Target, a YlxR domain-containing protein: MDPVRTCIGCRSRAPRSSLLRVVAQQSRVLADTSAVLPGRGAWLHPTLECLRLAQRRRAFGRALRVTGELDTSDLENRLNG

Starting design, a 66-residue minibinder: HRKAISNLIDIIQSIQDTNTVIIEELEELVESGGDSGKARAMISILERIDDILDTIIAILKIILNQ

A model of the two together, with the target as the first chain:
């Protein structure tokens, strides 16, 4: 049974296996492709569309429970290919 | 036992996901100038629930690793 999570970009439910886990460390949003990093995580479709939706709504801070600016450039670079 | 605990963590995290979406919608209502007093009270309650769920998950993860 594949658990269901919600993409923080488009707010759609999806199988966890179809989503990329992200975590906040040192005011940076990091991709956790193996879902092994400790702490609170959030899930995102691995597309630039969902990344930009999450950035526009400032969803990373809410979902990860982090105040202040978060640097999403590492995640953006990963998704730009 | 381990499978059951893992399933419970997944369910709780799914509840947290829904809770976060509701909070985002309430924050949008507050920003639009609607009934902000009740919306802010609801946001506060939902944030407290999320904190409790985080604590439960932390305990369950400790049990899972024993």
């Amino acid at each position: 049974m594949d658990p269901v999570r919600t993409c923080i970009g488009c707010r759609s439910r999806a199988p966890r296996s179809s989503l990329l886990r992200v975590v906040a460390q040192q005011s940076r949003v990091l991709a956790d492709t193996s879902a092994v990093l400790p702490g609170r995580g959030a899930w995102l479709h691995p597309t630039l569309e969902c990344l930009r939706l999450a950035q526009r709504r400032r969803a990373f801070g809410r979902a990860l429970r982090v105040t202040g600016e978060l640097d999403t450039s590492d995640l953006e670079n990963r998704l730009n290919g | 036992h381990r499978k059951a605990i893992s399933n419970l963590i997944d369910i709780i995290q799914s509840i947290q996901d829904t809770n976060t979406v509701i909070i985002e919608e309430l924050e949008e209502l507050v920003e639009s100038g609607g009934d902000s007093g009740k919306a802010r009270a609801m946001i506060s309650i939902l944030e407290r629930i999320d904190d409790i769920l985080d604590t439960i998950i932390a305990i369950l993860k400790i049990i899972l690793n024993q």

The site is rich in arginine and spans strands, helices and loops of the target. The binder's first helix sets Asp10 against target Arg16, Gln13 and Asp17 against target Arg5, Glu24 and Glu28 against target Arg11, and Glu27 against target Arg62. Its second helix offers Asp50, Asp51 and Asp54 to target Arg40 and Arg65.

All structures and binding outcomes here are computed, and none is measured. Mutations are always in the binder, and each candidate is built on and compared with the incumbent, the best design so far.

## Candidate 1: positions 31 and 52

If p.Glu31Arg and p.Ile52Thr are made, predicted binding is comparable. Neither position, one on each helix, keeps a steady contact with the target before or after. Binder Glu25 gains a salt bridge to target Arg11, with no evident net benefit. The starting design remains the incumbent.

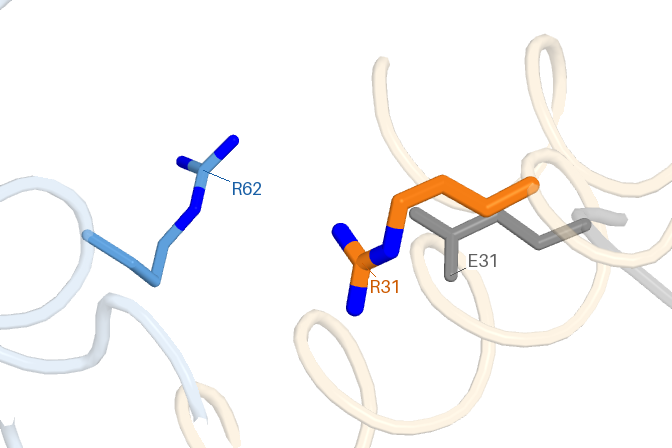
The p.Glu31Arg mutation with target Arg62, showing the old side chain in gray, the new one in orange and the target in blue. Dashes in these pictures mark polar contacts in a single prediction; the description keeps to bonds found in a majority of the models.

## Candidate 2: positions 14 and 31

For p.Ser14Asp with p.Glu31Arg, predicted affinity is higher than the incumbent's. On the first helix, binder Ser14 only grazes target Val4, whereas Asp14 forms a salt bridge with target Arg13. Binder Arg31 again makes no steady contact, so the new charge pair is the likelier explanation, though it is not tested alone. Both mutations carry forward.

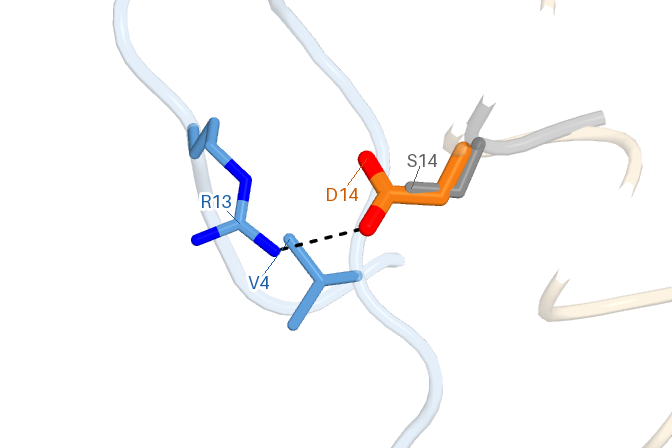
The p.Ser14Asp mutation with target Val4 and Arg13.

## Candidate 3: positions 14 and 28

The thing to know about p.Asp14Leu with p.Glu28Asp is that the pair weakens the modelled interaction. Binder Leu14 rests against target Val4 and Arg13 but cannot form a salt bridge. Binder Asp28, one methylene shorter than glutamate, loses its bridge to target Arg11 and hardly reaches it. Either loss could account for the drop, and the incumbent stays.

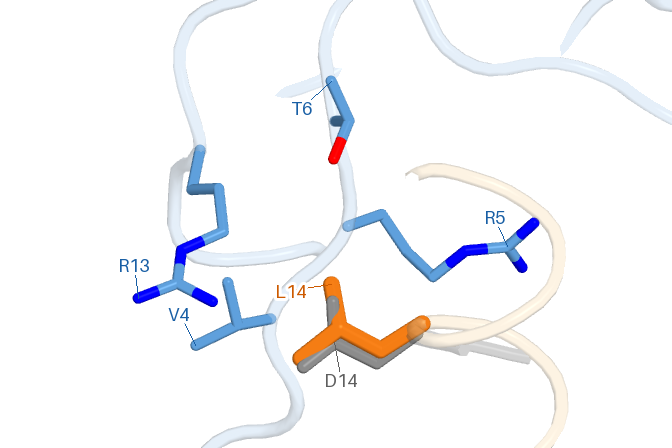
The p.Asp14Leu mutation with target Val4, Arg5, Thr6 and Arg13.

## Candidate 4: position 24

Consider p.Glu24Ile, which is predicted to improve binding. Binder Glu24 lies against target Arg11 and Arg62, forming a salt bridge with the former. Ile24 gives that up and nestles among target Arg57, Ala59 and Arg62. Nearby, binder Thr20 meets target Ala63, binder Glu25 leans on target Arg11, and binder Glu28 pairs with target Arg57.

This mutation stands alone, so it earns the credit and carries forward. Arginine has a hydrocarbon stem beneath its charged tip, and those stems plus an alanine plausibly make a patch that suits a nonpolar side chain.

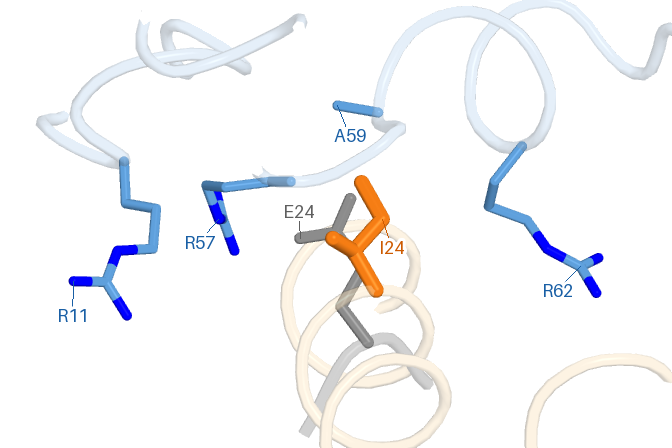
The p.Glu24Ile mutation with target Arg11, Arg57, Ala59 and Arg62.

## Candidate 5: positions 17, 24, 28 and 47

Let's talk about p.Asp17Arg, p.Ile24Met, p.Glu28Asp and p.Glu47Arg. Together they hurt predicted binding badly. The variant cannot be placed reliably, so only the old contacts are informative. Binder Asp17 pairs with target Arg5 and hydrogen-bonds to the backbone of target Thr6, while binder Glu47, on the second helix, pairs with target Arg62.

Reversing both charges probably turns attraction into repulsion. The changes to binder Ile24 and Glu28, both in contact with target Arg57, may contribute too. The incumbent stays.

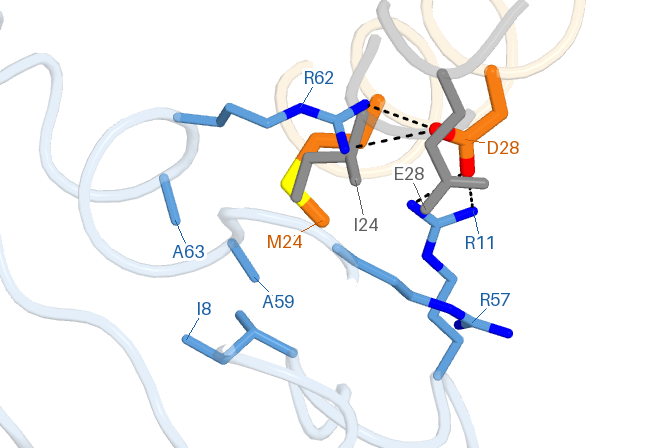
The p.Ile24Met and p.Glu28Asp mutations with target Ile8, Arg11, Arg57, Ala59, Arg62 and Ala63.

## Candidate 6: positions 13, 27 and 39

So here's the deal with the p.Gln13Glu, p.Glu27Asp and p.Ala39Leu variant: it is expected to bind worse. Binder Glu13 replaces a hydrogen bond to target Arg5 with a salt bridge, but binder Asp17 loses its own bridge to that arginine, so the acids may be competing. Binder Asp27 keeps the pairing with target Arg62, though binder Ile24 slips off that residue. Position 39 stays clear of the target. Nothing carries forward.

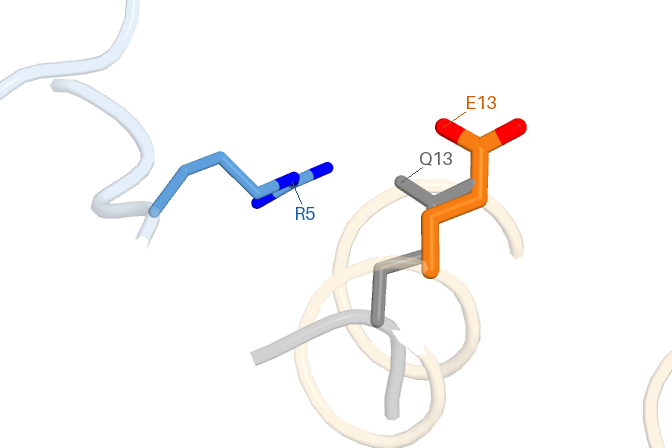
The p.Gln13Glu mutation with target Arg5.

## Candidate 7: position 18

If p.Thr18Gln is made, binding is likely to be about the same. Binder Thr18 has no steady contact, while the longer Gln18 hydrogen-bonds to target Thr6 and lies against target Arg13. Meanwhile, binder Asp10 loses its salt bridge to target Arg16, and binder Glu25 no longer leans on target Arg11. Gains and losses may cancel, and the incumbent is unchanged.

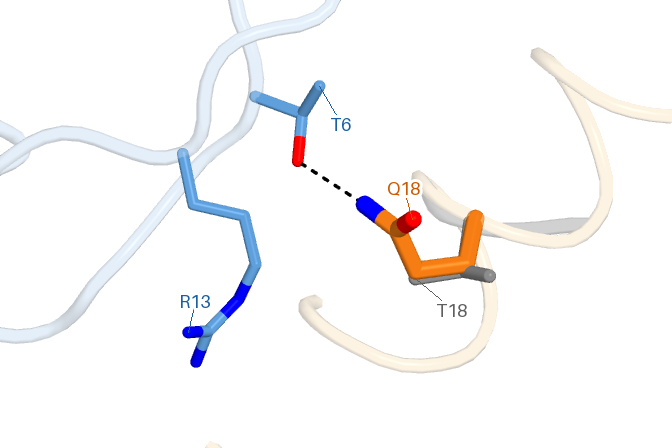
The p.Thr18Gln mutation with target Thr6 and Arg13.

## Candidate 8: positions 16, 25 and 47

With p.Gln16Leu, p.Glu25Arg and p.Glu47Asp, computed affinity is far lower. Binder Leu16 makes fuller contact with target Arg40 than glutamine does, and binder Asp47 pairs with target Arg65 as well as Arg62. However, binder Arg25 puts a positive charge beside target Arg11, replacing a salt bridge. Binder Asp17 also loses its hold on target Thr6. Repulsion and that disruption are reasonable suspects, though no mutation is isolated. The incumbent stays.

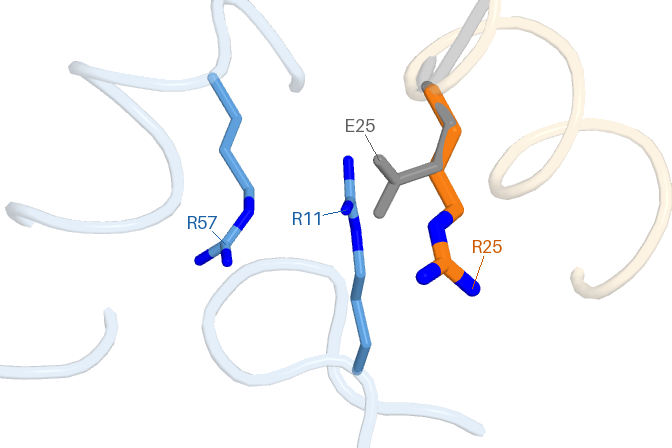
The p.Glu25Arg mutation with target Arg11 and Arg57.

## Candidate 9: positions 23, 25, 27 and 54

The thing to know about p.Ile23Ala, p.Glu25Met, p.Glu27Asp and p.Asp54Ser is that together they strengthen the predicted interaction. Binder Ala23 still touches target Arg62, and binder Asp27 keeps the salt bridge there. Binder Met25 lies along target Arg11 without a charge, and binder Glu28 picks up a bridge to that arginine. Binder Ser54 gives up the bridges to target Arg40 and Arg65.

The contacts don't clearly explain the gain, but they suggest that some salt bridges are dispensable. All four mutations carry forward.

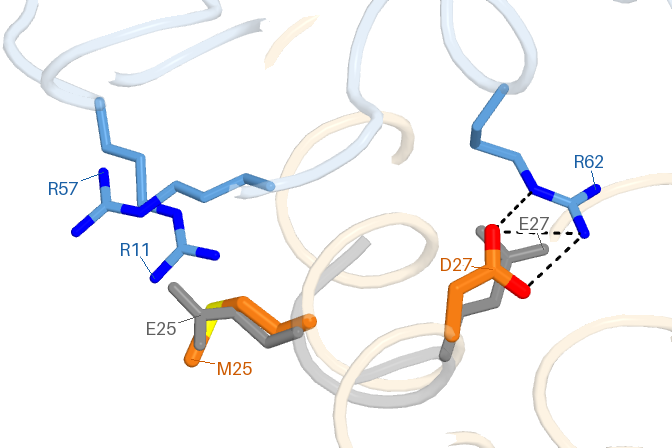
The p.Glu25Met and p.Glu27Asp mutations with target Arg11, Arg57 and Arg62.

## Candidate 10: positions 17, 23 and 31

Consider p.Asp17Glu, p.Ala23Ile and p.Arg31Leu, which together worsen predicted binding sharply. Binder Glu17 keeps the bridge to target Arg5 but trades the backbone hydrogen bond at target Thr6 for a bond to target Trp43. Binder Ile23 still touches target Arg62. In the incumbent, binder Arg31 now hydrogen-bonds to the backbone of target Arg57, despite the like charge of nearby target Arg58. Leu31 retains only the contact with Arg58.

Either lost backbone bond could matter, and side-chain length may count as much as charge at position 17. The incumbent stays.

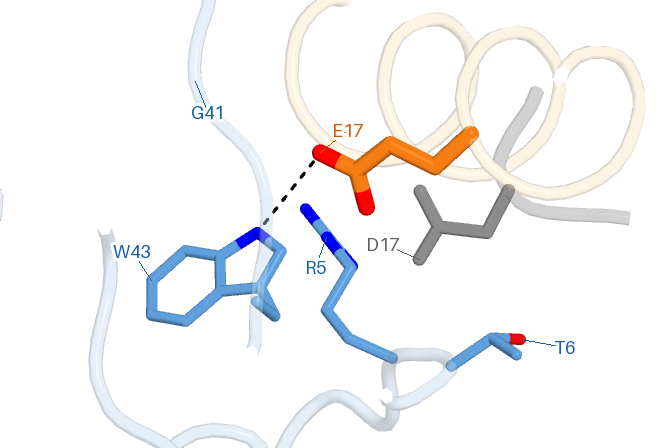
The p.Asp17Glu mutation with target Arg5, Thr6, Gly41 and Trp43.

## Candidate 11: positions 13, 16, 17 and 23

Let's talk about p.Gln13Leu, p.Gln16Arg, p.Asp17Lys and p.Ala23Glu. This set hurts predicted binding severely. No trustworthy binding arrangement emerges. In the incumbent, binder Gln13 touches target Arg5, Gln16 skims target Arg40, and Ala23 touches target Arg62. Lysine at 17 removes the acid serving target Arg5 and Thr6, echoing candidate 5, although the other mutations may share the blame. None is kept.

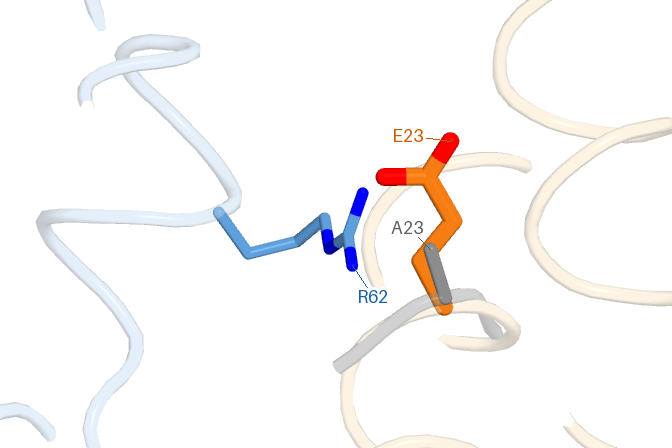
The p.Ala23Glu mutation with target Arg62, with the variant laid onto the earlier design's pose.

## Candidate 12: position 13

So here's the deal with p.Gln13Glu alone: it is predicted to bind worse. Binder Gln13 lies against target Arg5, and Glu13 exchanges that contact for a salt bridge. Other contacts appear, including binder Ile24 with target Ile8, yet do not make up the difference. With binder Asp17 already serving target Arg5, another acid may add too little to repay the lost packing. The incumbent keeps glutamine.

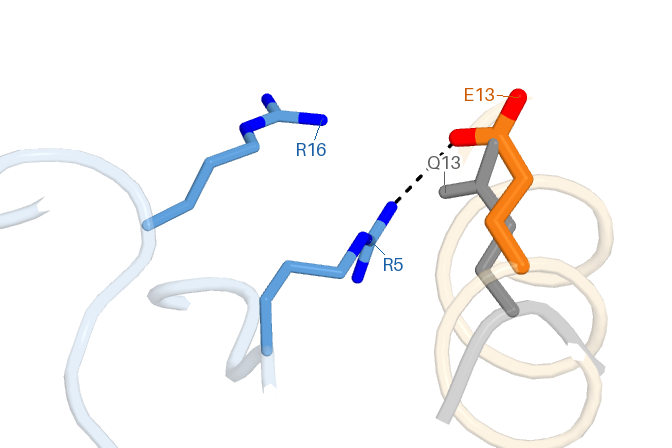
The p.Gln13Glu mutation with target Arg5 and Arg16.

## Candidate 13: positions 13, 16, 21 and 22

If p.Gln13Glu, p.Gln16Arg, p.Val21Ile and p.Ile22Ser are made, predicted binding is comparable. This time binder Glu13 both lies against target Arg5 and pairs with it. The larger binder Ile21 extends beyond target Arg11 to Thr6 and Ile8, while binder Arg16 brings like charge near target Arg40. Position 22 has no steady contact either way. Better packing may offset repulsion, and the incumbent stays.

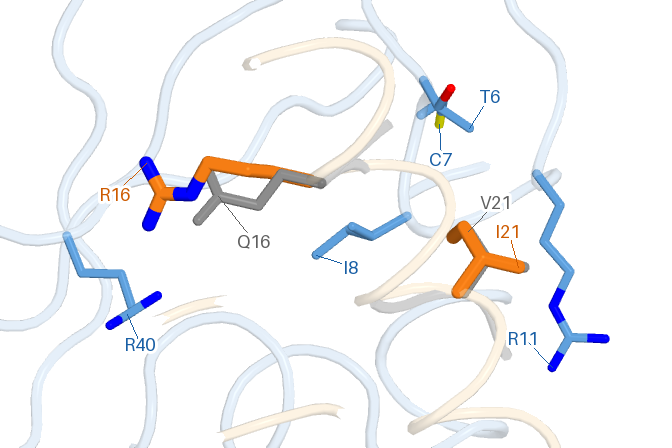
The p.Val21Ile and p.Gln16Arg mutations with target Thr6, Cys7, Ile8, Arg11 and Arg40.

## Candidate 14: positions 1, 18 and 32

For p.His1Ser, p.Thr18Gln and p.Ser32Ala, modelled affinity is higher. Binder Gln18 again adds a hydrogen bond to target Thr6, now without the losses seen in candidate 7. Positions 1 and 32 make no steady contact before or after, although alanine at 32 could favor the helix. Since p.Thr18Gln alone is neutral on the earlier incumbent, it cannot simply take the credit. All three carry forward.

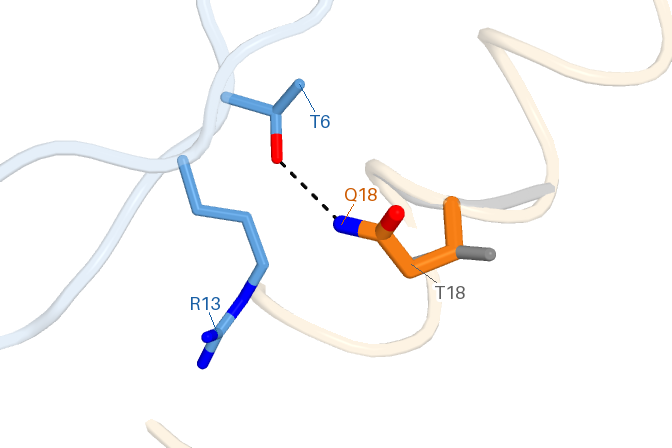
The p.Thr18Gln mutation with target Thr6 and Arg13.

## Candidate 15: positions 10, 13 and 29

The thing to know about p.Asp10His, p.Gln13Glu and p.Leu29Lys is that they leave the predicted interaction about where it is. Binder His10 keeps contact with target Pro3 but loses the bridge to target Arg16. Binder Glu13 stays against target Arg5, swapping a hydrogen bond for a salt bridge, and binder Glu47 gains a bridge to target Arg65. These may compensate. Position 29 remains out of contact, and the incumbent stays.

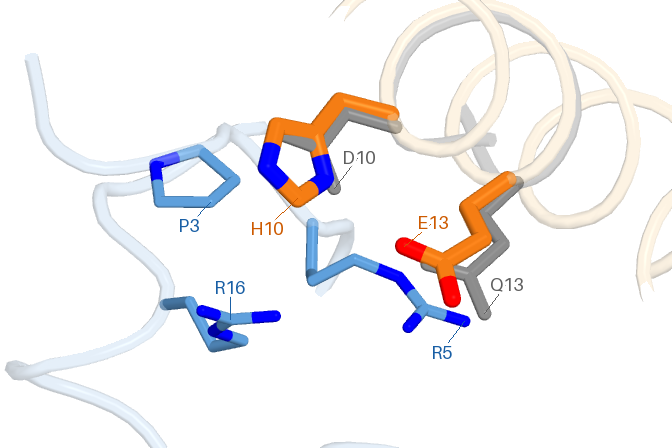
The p.Gln13Glu and p.Asp10His mutations with target Pro3, Arg5 and Arg16.

## Candidate 16: positions 13, 14, 47 and 51

Consider p.Gln13Leu, p.Asp14Glu, p.Glu47Asn and p.Asp51Glu, which together leave predicted binding much the same. Binder Leu13 rests on target Arg5 without the hydrogen bond. Binder Glu14 preserves the bridge to target Arg13 and also touches target Val4. Binder Asn47 replaces a salt bridge with hydrogen bonds to target Arg62 and Arg65, while binder Glu51 loses contact with target Arg65. These positions appear fairly tolerant, at least in combination. The incumbent stays.

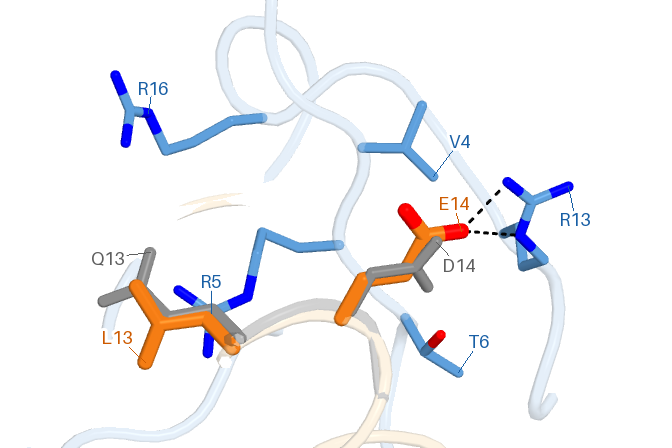
The p.Asp14Glu and p.Gln13Leu mutations with target Val4, Arg5, Thr6, Arg13 and Arg16.

## The overall best and what the target wants

Candidate 14 is the overall best, with a confidently modelled interface and predicted binding far better than the start. It combines the mutations from candidates 2, 4, 9 and 14.

Final sequence: SRKAISNLIDIIQDIQDQNTVIAIMLDELVRAGGDSGKARAMISILERIDDILSTIIAILKIILNQ

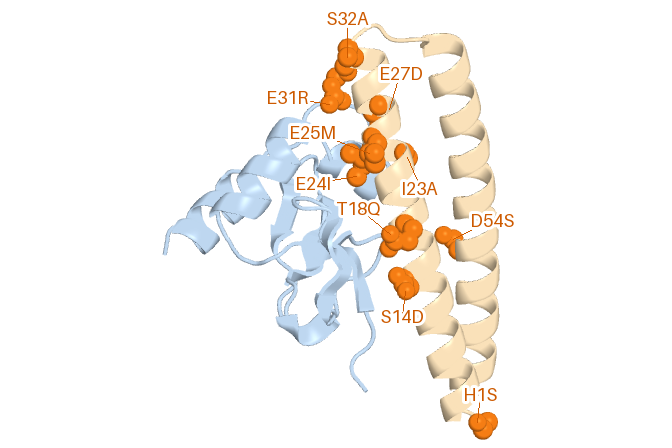
The whole final complex, with the target in pale blue, the binder in pale orange and side chains that differ from the start as orange spheres.

The predictions favor an acidic binder face with well-placed nonpolar side chains, carried mostly by the first helix. They favor aspartate at binder position 17, serving target Arg5 and the Thr6 backbone. Every candidate that replaces it fares far worse, though always alongside other mutations. They also favor an acid at 14 for target Arg13, an acid at 27 for target Arg62, and glutamate's reach at 28 for target Arg11. On the second helix, binder Glu47, Asp50 and Asp51 pair with target Arg62, Arg40 and Arg65, with some room for substitution at 47 and 51.

The clearest isolated gain is isoleucine at 24, against target Ala59 and Arg62. The best design also uses binder Ala23 and Met25 against target arginines, and Gln18 and Arg31 for hydrogen bonds. At 13, staying snug against target Arg5 seems to matter more than charge.

The predictions argue against positive charge at 17 or 25, shortening Glu28, and adding an acid merely because a target arginine is within reach.